# Reading a minibinder interface on a carboxypeptidase regulator

An isoleucine on a loop of the target sits among phenylalanines from the binder, a greasy spot in a site otherwise rich in charge. The target is a carboxypeptidase regulator from Roseateles puraquae, possibly just one domain of it, and the binder is a 67-residue miniprotein. All structures and binding effects here are computed, not measured.

Target sequence: MRTLTSRLLGSTLVALAAAAAGGAWADPLPPMHHQGSVQYLSGGIGKDEARAVQAAAPAWPAVLEFVAHDPQAKADEFLANVSVQVRDAHQHTVLATVSEGPFVLAKLAPGRYEVQATVEGRTLTRAITVPAQGSSREVFVWTGRSARPLA

Starting binder: MTVEERIEEIAKRFNATVIGVKEYPDRAIFHFRTSNGDEFAVRYDPASSDDPNSGTFRFLPPDDDEF

Co-folded model of the target and the binder:
Amino acid sequence: MRTLTSRLLGSTLVALAAAAAGGAWADPLPPMHHQGSVQYLSGGIGKDEARAVQAAAPAWPAVLEFVAHDPQAKADEFLANVSVQVRDAHQHTVLATVSEGPFVLAKLAPGRYEVQATVEGRTLTRAITVPAQGSSREVFVWTGRSARPLA
Amino acid sequence: MTVEERIEEIAKRFNATVIGVKEYPDRAIFHFRTSNGDEFAVRYDPASSDDPNSGTFRFLPPDDDEF
Repeated sequence: MRTLTSRLLGSTLVALAAAAAGGAWADPLPPMHHQGSVQYLSGGIGKDEARAVQAAAPAWPAVLEFVAHDPQAKADEFLANVSVQVRDAHQHTVLATVSEGPFVLAKLAPGRYEVQATVEGRTLTRAITVPAQGSSREVFVWTGRSARPLA
Repeated sequence: MTVEERIEEIAKRFNATVIGVKEYPDRAIFHFRTSNGDEFAVRYDPASSDDPNSGTFRFLPPDDDEF
């Protein structure tokens, strides 16, 4: 006598089964990597991954963030493919990687480091001090509309 | 590399598909969903006629107004 109820039941069952398979989505943090004794991760392009990385960051001794500011577009942007080189106080490279998003989190031993970050031929250099306890956060900001050719 | 080819490259790199495009007179915003259900947005600004290499693709921070 009332035919509308059968459609609602079918849609509800399919949606609930798909939601139950939600355990198929990946770990919200990017994969962990090792370079020598340095553990690190990189990512944060997706909104959930960015949130997960930012929530984890206070537990990491070194937190590097890569952003651009384009005053003509009046926009900030998250960067990926940043070439990162971290040298200790003796100028030994302890981490060299290409970022997989705007973040690199690294378990560096306490001490002073020089970080060079390069995107599309433009290099920024920052000195950081990793504390004995806690976290050191550094934001690398590239400014201007310097050419970033598609090719 | 065309806009379409670059968008396909981004999609492949992040294991994602385009789920929407918002077009403006001077730019486009491409929305992607990854295979694990995460989302990101890319702003495309076309090259100027005087500099064919000036076109850009930018990952938008999640708190950007155009995300």

That isoleucine is the target's Ile45, met by the binder's Phe14, Phe40 and Phe59. Just beyond it, a target helix begins at Lys47, while another target loop presents Asp76, Glu77 and Phe78. Each candidate makes a substitution in the best design so far and is compared with that design.

## The binder's C-terminal loop and first strand

P61R is expected to enhance affinity. The binder's loop proline lies against the target's Asp76, Glu77 and Phe78. Arginine keeps Asp76 and Phe78 and reaches the target's Glu65 to form a salt bridge. The pose shifts, and binder Arg58 loses its bridge to target Asp70, but a long, positive side chain appears to suit this acidic surface. This candidate becomes the best design so far.

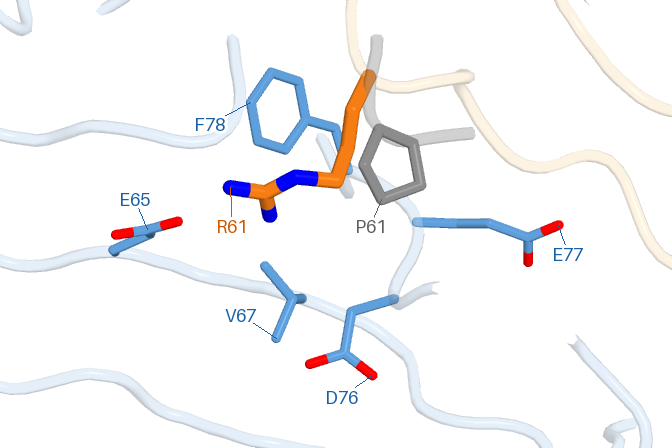
P61R near the target's Glu65, Asp76 and Phe78, with the old side chain gray, the new one orange and target residues blue. These views use one predicted model apiece and draw its polar contacts as dashes; the discussion ignores those that don't recur across predictions.

With D65E, predicted affinity is about the same. The binder's loop aspartate forms a salt bridge with target Lys74, whereas the longer glutamate finds no lasting partner. New backbone hydrogen bonds to target Arg145 may compensate, or the bridge may be worth little. Aspartate stays.

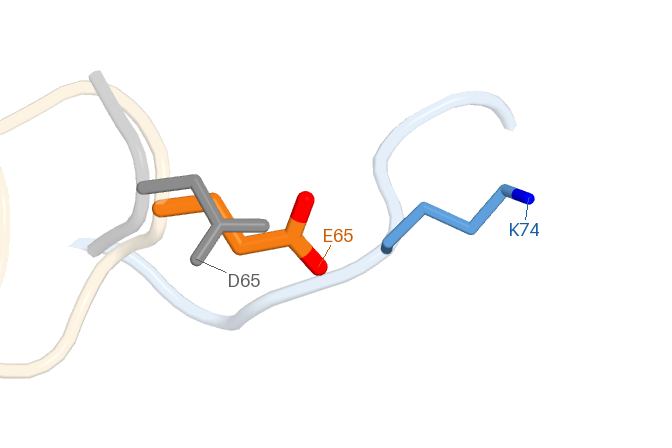
D65E beside the target's Lys74.

I19R leaves the binder about as likely to bind, by the model. Neither isoleucine nor arginine at this position in strand 1 keeps in contact with the target, which probably explains why even an added charge goes unnoticed. It is not adopted.

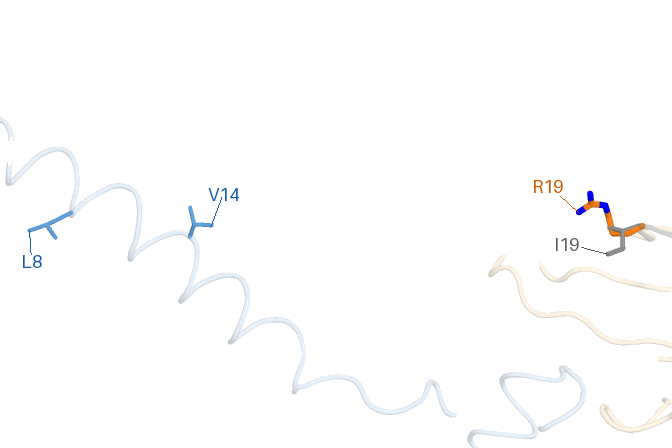
I19R with the target's Leu8 and Val14.

V21L is expected to make little difference to affinity. It adds one carbon to another strand 1 side chain, and neither version engages the target consistently. The binder keeps valine.

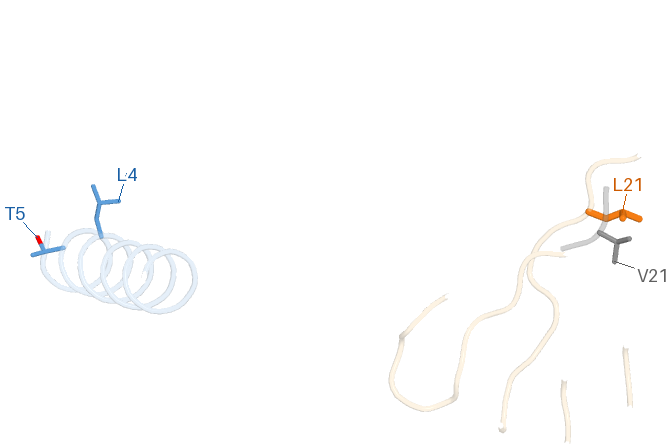
V21L with the target's Leu4 and Thr5.

Predicted affinity is far lower with P62M. The binder's loop proline nestles against the target's Lys47 and Phe78. Methionine keeps Lys47 but exchanges Phe78 for Ala50 and Arg51 along the target helix, and the binder repositions. Proline likely offers both a ring to set against Phe78 and a rigid backbone, which a flexible chain cannot replace. Proline is retained.

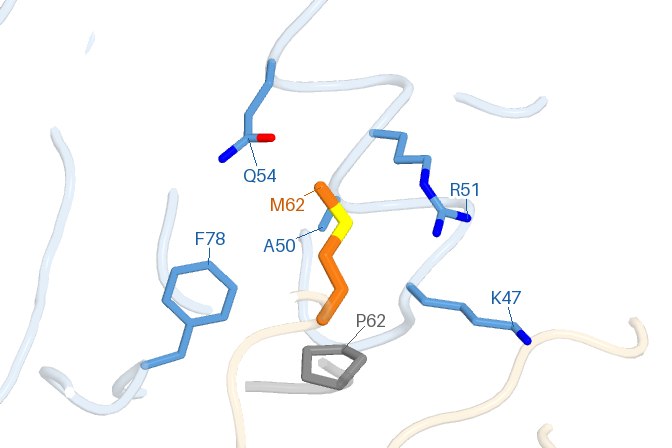
P62M among the target's Lys47, Ala50, Arg51 and Phe78.

## Helix 1 and the loop before strand 4

R13L makes the binder less likely to bind, by the model. Arg13, in helix 1, hydrogen-bonds to the target's Asn81 in the starting design and simply rests against it in the best design so far. Leucine only grazes Asn81 and has no polar group to offer its amide, a plausible reason for the loss. It is set aside.

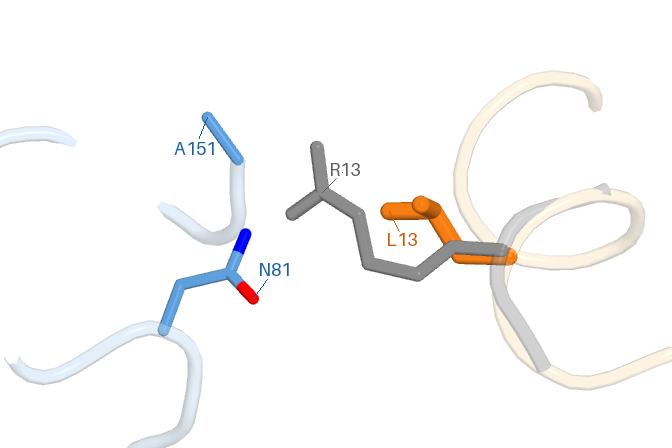
R13L near the target's Asn81.

R13Q gives higher predicted affinity. Where arginine only leans on the target's Asn81, glutamine makes a hydrogen bond. The pose adjusts, and binder Ser54 gains a backbone hydrogen bond to target Arg145. Taken with leucine, this suggests that Asn81 prefers a well-placed polar partner, which need not be charged. The best design so far now carries P61R+R13Q.

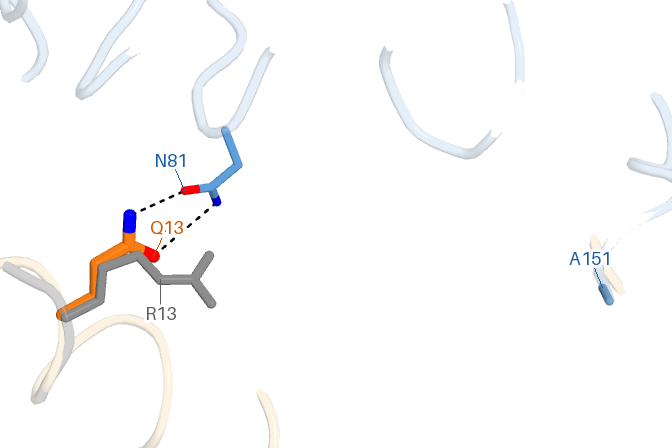
R13Q near the target's Asn81.

N53R has no clear effect on predicted affinity. The binder's loop asparagine skims the target's Ala147 and Arg148, and arginine merely brushes Pro149 instead. One glancing contact replaces another, so asparagine remains.

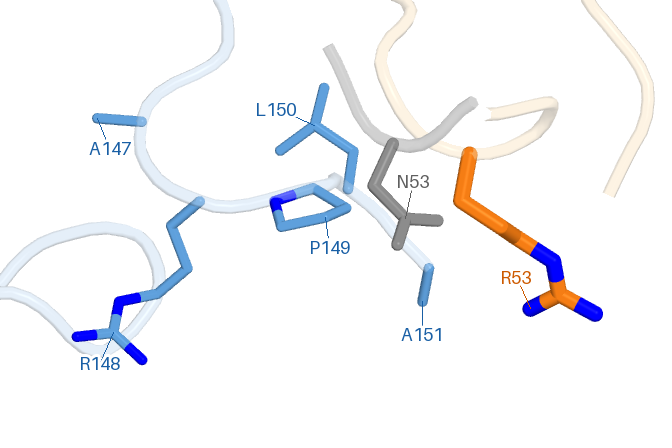
N53R alongside the target's Ala147, Arg148 and Pro149.

## Around the target's Ile45 and Phe78

D38N is expected to reduce affinity sharply. Asp38, in binder strand 3, fits against the target's Gly46 and Asp48 and hydrogen-bonds to the backbone of Lys47, Asp48 and Glu49. Asparagine bonds to the backbone of Ile45, Asp48 and Glu49, but the Lys47 bond disappears, as does binder Glu39's salt bridge to that lysine.

The first turn of a helix exposes backbone NH groups and carries a partial positive charge. A carboxylate probably caps it much better than a neutral amide can, even with the target's negative Asp48 close by. Aspartate is kept.

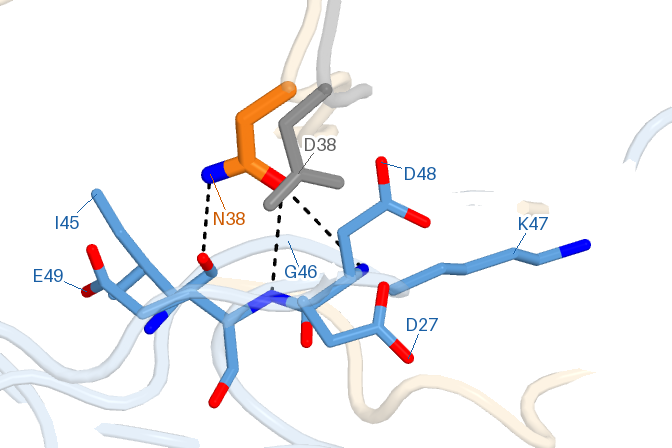
D38N at the target segment from Ile45 to Glu49.

The binder is less likely to bind with L60F, by the model. Leucine, just after strand 4, has only slight contact with the target's Glu77 and Phe78. Phenylalanine settles against Ala75, Asp76 and Glu77, and the pose moves. Despite gains elsewhere, binder Glu39 loses both its backbone hydrogen bond and its salt bridge to target Lys47, and binder Arg43 loses its bridge to target Glu77. The ring seems to win its contacts at the expense of better ones, and it is not carried forward.

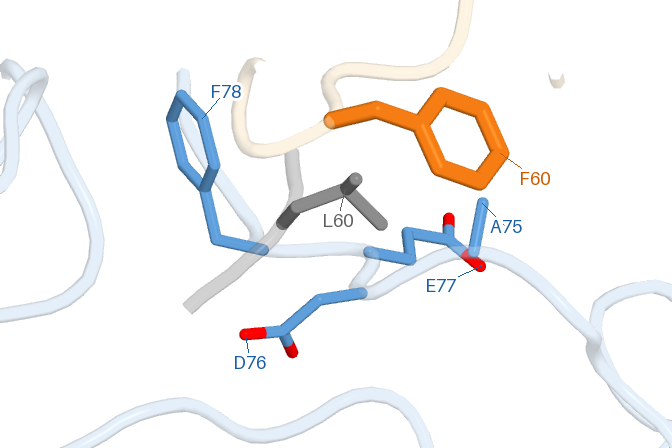
L60F beside the target's Ala75, Asp76, Glu77 and Phe78.

F14M lowers predicted affinity. Both side chains reach from helix 1 to the target's Ile45, but with methionine the neighbouring binder Gln13 loses its hydrogen bond to target Asn81. The rigid ring may cover Ile45 better and help hold the helix in place. Phenylalanine stays.

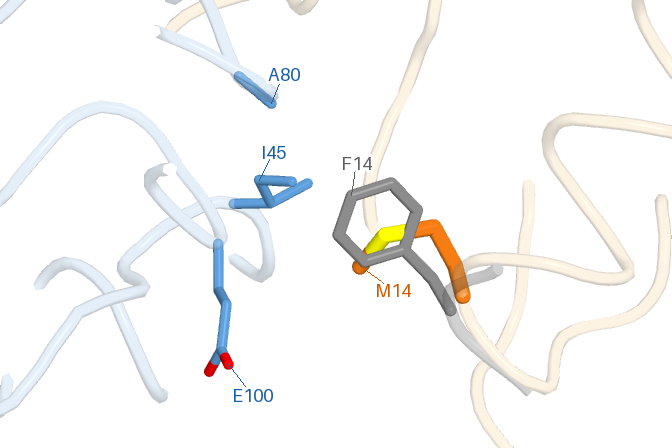
F14M with the target's Ile45, Ala80 and Glu100.

With D38V, the binder is far less likely to bind, by the model. No reliable bound arrangement emerges, so there are no new contacts to read. Valine's side chain cannot accept the hydrogen bonds that aspartate takes from the backbone of target Lys47, Asp48 and Glu49. Like the asparagine result, this points to a need for the carboxylate, which is retained.

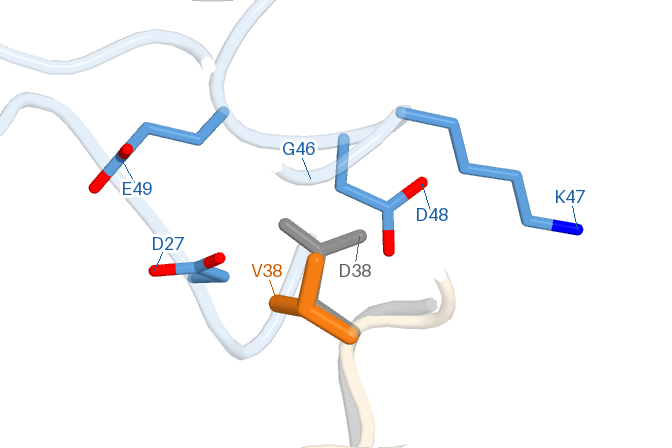
D38V laid onto the earlier design's pose, at the target's Gly46, Lys47, Asp48 and Glu49.

## Strands 3 and 4 and their neighbouring loops

R58M is expected to reduce affinity. In the best design so far, this strand 4 arginine lies along the target's Ala68, Glu77 and Leu79 and forms a salt bridge with Glu120, despite nearby Arg122. Methionine keeps only the Glu77 contact. The pose shifts, and binder Arg43 loses its bridge to that glutamate. A long chain without a charged tip appears insufficient, so the substitution is dropped.

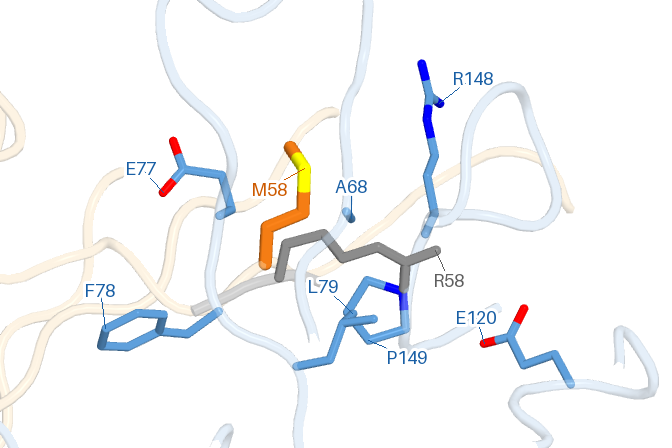
R58M among the target's Ala68, Glu77, Leu79 and Glu120.

Predicted affinity is essentially unchanged by D45Q. The binder's Asp45, in strand 3, sits near the like charges of target Asp70 and Glu77 and makes a backbone hydrogen bond with target Arg145. Glutamine removes the repulsion but scarcely meets Arg145, and binder Ser54 also loses its bond there. The effects may cancel, and the design is left as it is.

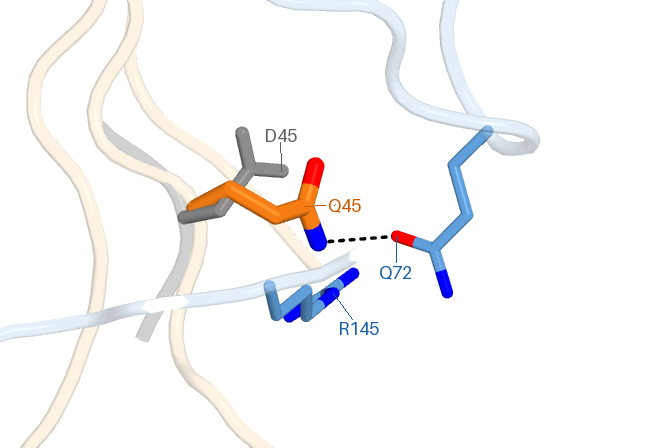
D45Q near the target's Gln72 and Arg145, with the old binder laid onto the new pose.

By the model, F59W is less likely to bind. Phe59, in binder strand 4, contacts the target's Ile45, Phe78 and Ala80, and its backbone hydrogen-bonds to that of Phe78. Tryptophan preserves all of this and adds Leu79, so the contacts do not explain the loss. The larger ring may simply fit less comfortably. Phenylalanine remains.

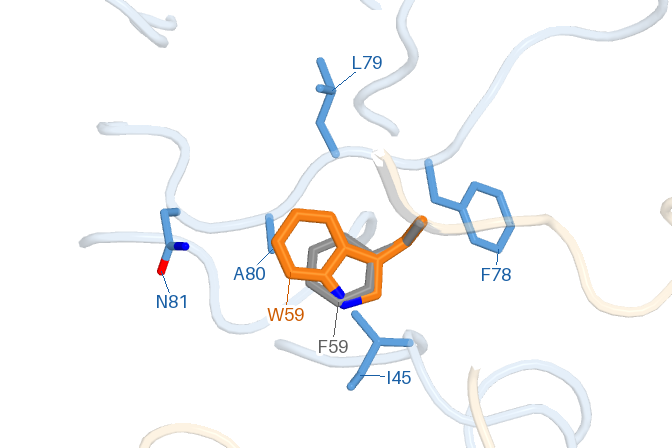
F59W among the target's Ile45, Phe78, Leu79 and Ala80, with the old binder laid onto the new pose.

R58L gives lower predicted affinity. Like methionine, leucine touches only the target's Glu77, giving up Ala68, Leu79 and the Glu120 salt bridge as the pose changes. Both hydrophobic replacements suggest that arginine's combination of reach and charge matters here, and arginine is kept.

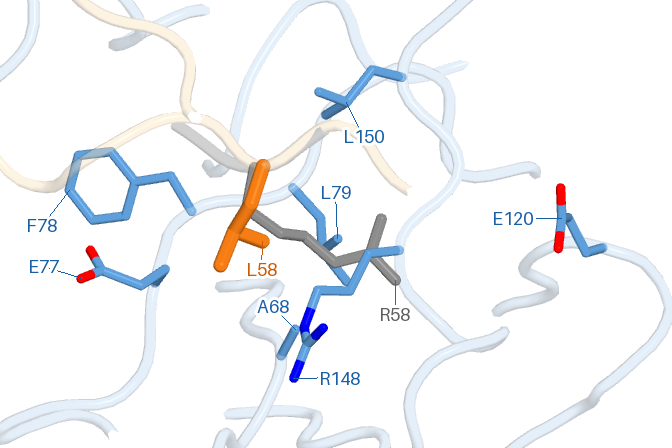
R58L among the target's Ala68, Glu77, Leu79 and Glu120.

S48D is expected to leave affinity roughly where it is. The binder's loop serine only just reaches target Arg145, while aspartate forms a salt bridge with it in a shifted pose. An ion pair between loops may barely repay the cost of shedding water and losing mobility. The substitution is not taken up.

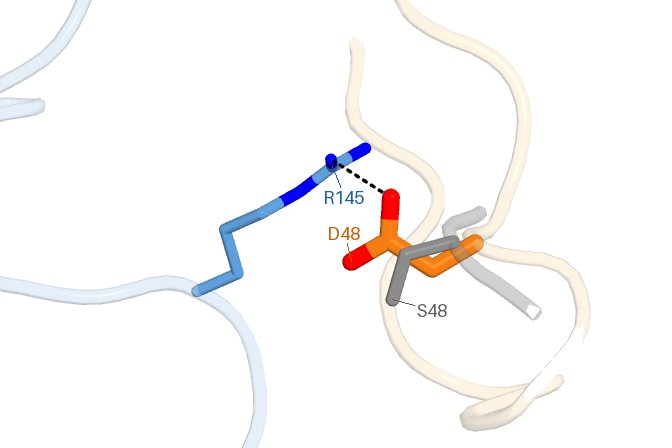
S48D beside the target's Arg145.

Predicted affinity falls with G55W. The binder's loop glycine makes fleeting contact with the target's Arg145 and Arg148, whereas tryptophan spreads across Ala68, Leu79, Glu120, Arg122 and Trp142. The binder moves and gains salt bridges, but its Pro46 and Ser54 lose their backbone hydrogen bonds to target Arg145. The bulk may displace a loop whose shape depends on glycine, so glycine stays.

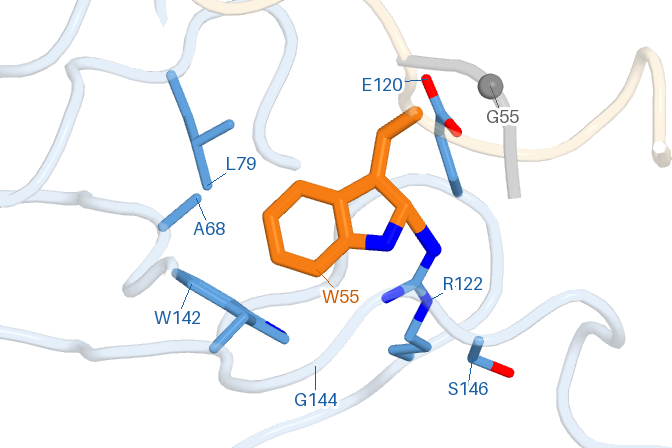
G55W among the target's Ala68, Leu79, Glu120, Arg122 and Trp142, with the old binder laid onto the new pose.

D65Q is expected to reduce affinity. In the best design so far, the binder's loop residue Asp65 no longer has a stable target partner, and glutamine only brushes the target's Ile45 and Lys47. Among other rearrangements, binder Glu39 loses its salt bridge to target Lys47. Since glutamate was tolerated earlier, negative charge may help indirectly, though the local contacts do not settle the matter. Aspartate is retained.

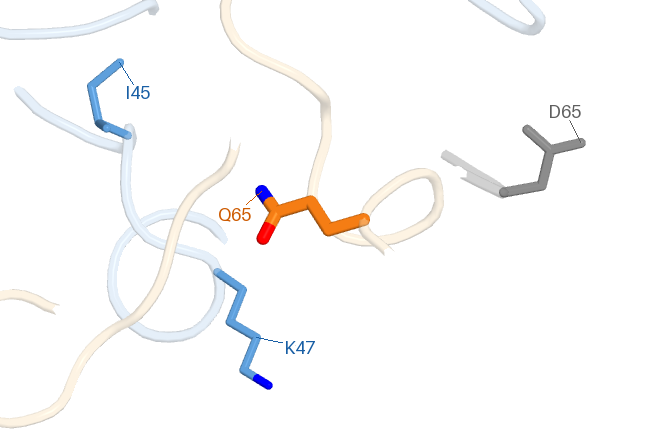
D65Q near the target's Ile45 and Lys47, with the old binder laid onto the new pose.

## What this target wants from a binder

The best design overall carries P61R+R13Q. Its predicted affinity is far higher than that of the starting design, and its interface is modelled with confidence.

Final binder: MTVEERIEEIAKQFNATVIGVKEYPDRAIFHFRTSNGDEFAVRYDPASSDDPNSGTFRFLRPDDDEF

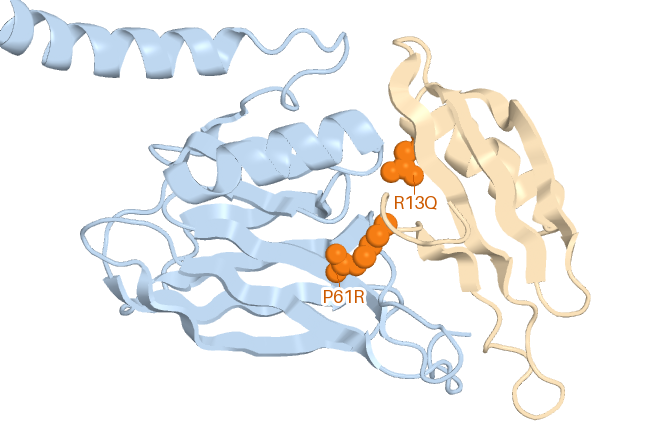
The final complex, with the target pale blue, the binder pale orange and the side chains that differ from the start as orange spheres.

The predictions favor aspartate at binder position 38 to cap the target helix, with binder Glu39 beside it pairing with target Lys47. They favor phenylalanines at binder positions 14 and 59, which join Phe40 around the target's Ile45, and proline at 62 against the target's Lys47 and Phe78.

Around this core, they favor arginines at binder positions 58 and 61, reaching the target's Glu120 and Glu65 respectively, and glutamine at 13 as a hydrogen-bonding partner for target Asn81. The tested substitutions at binder positions 19, 21, 45, 48 and 53 make little predicted difference.

In the binder, the predictions argue against removing the charge at 38, 58 or 65, placing leucine at 13 or methionine at 14 or 62, and introducing larger aromatic side chains at 55, 59 or 60. On this target, extra contact is no guarantee of higher predicted affinity, especially when it disturbs existing hydrogen bonds and salt bridges.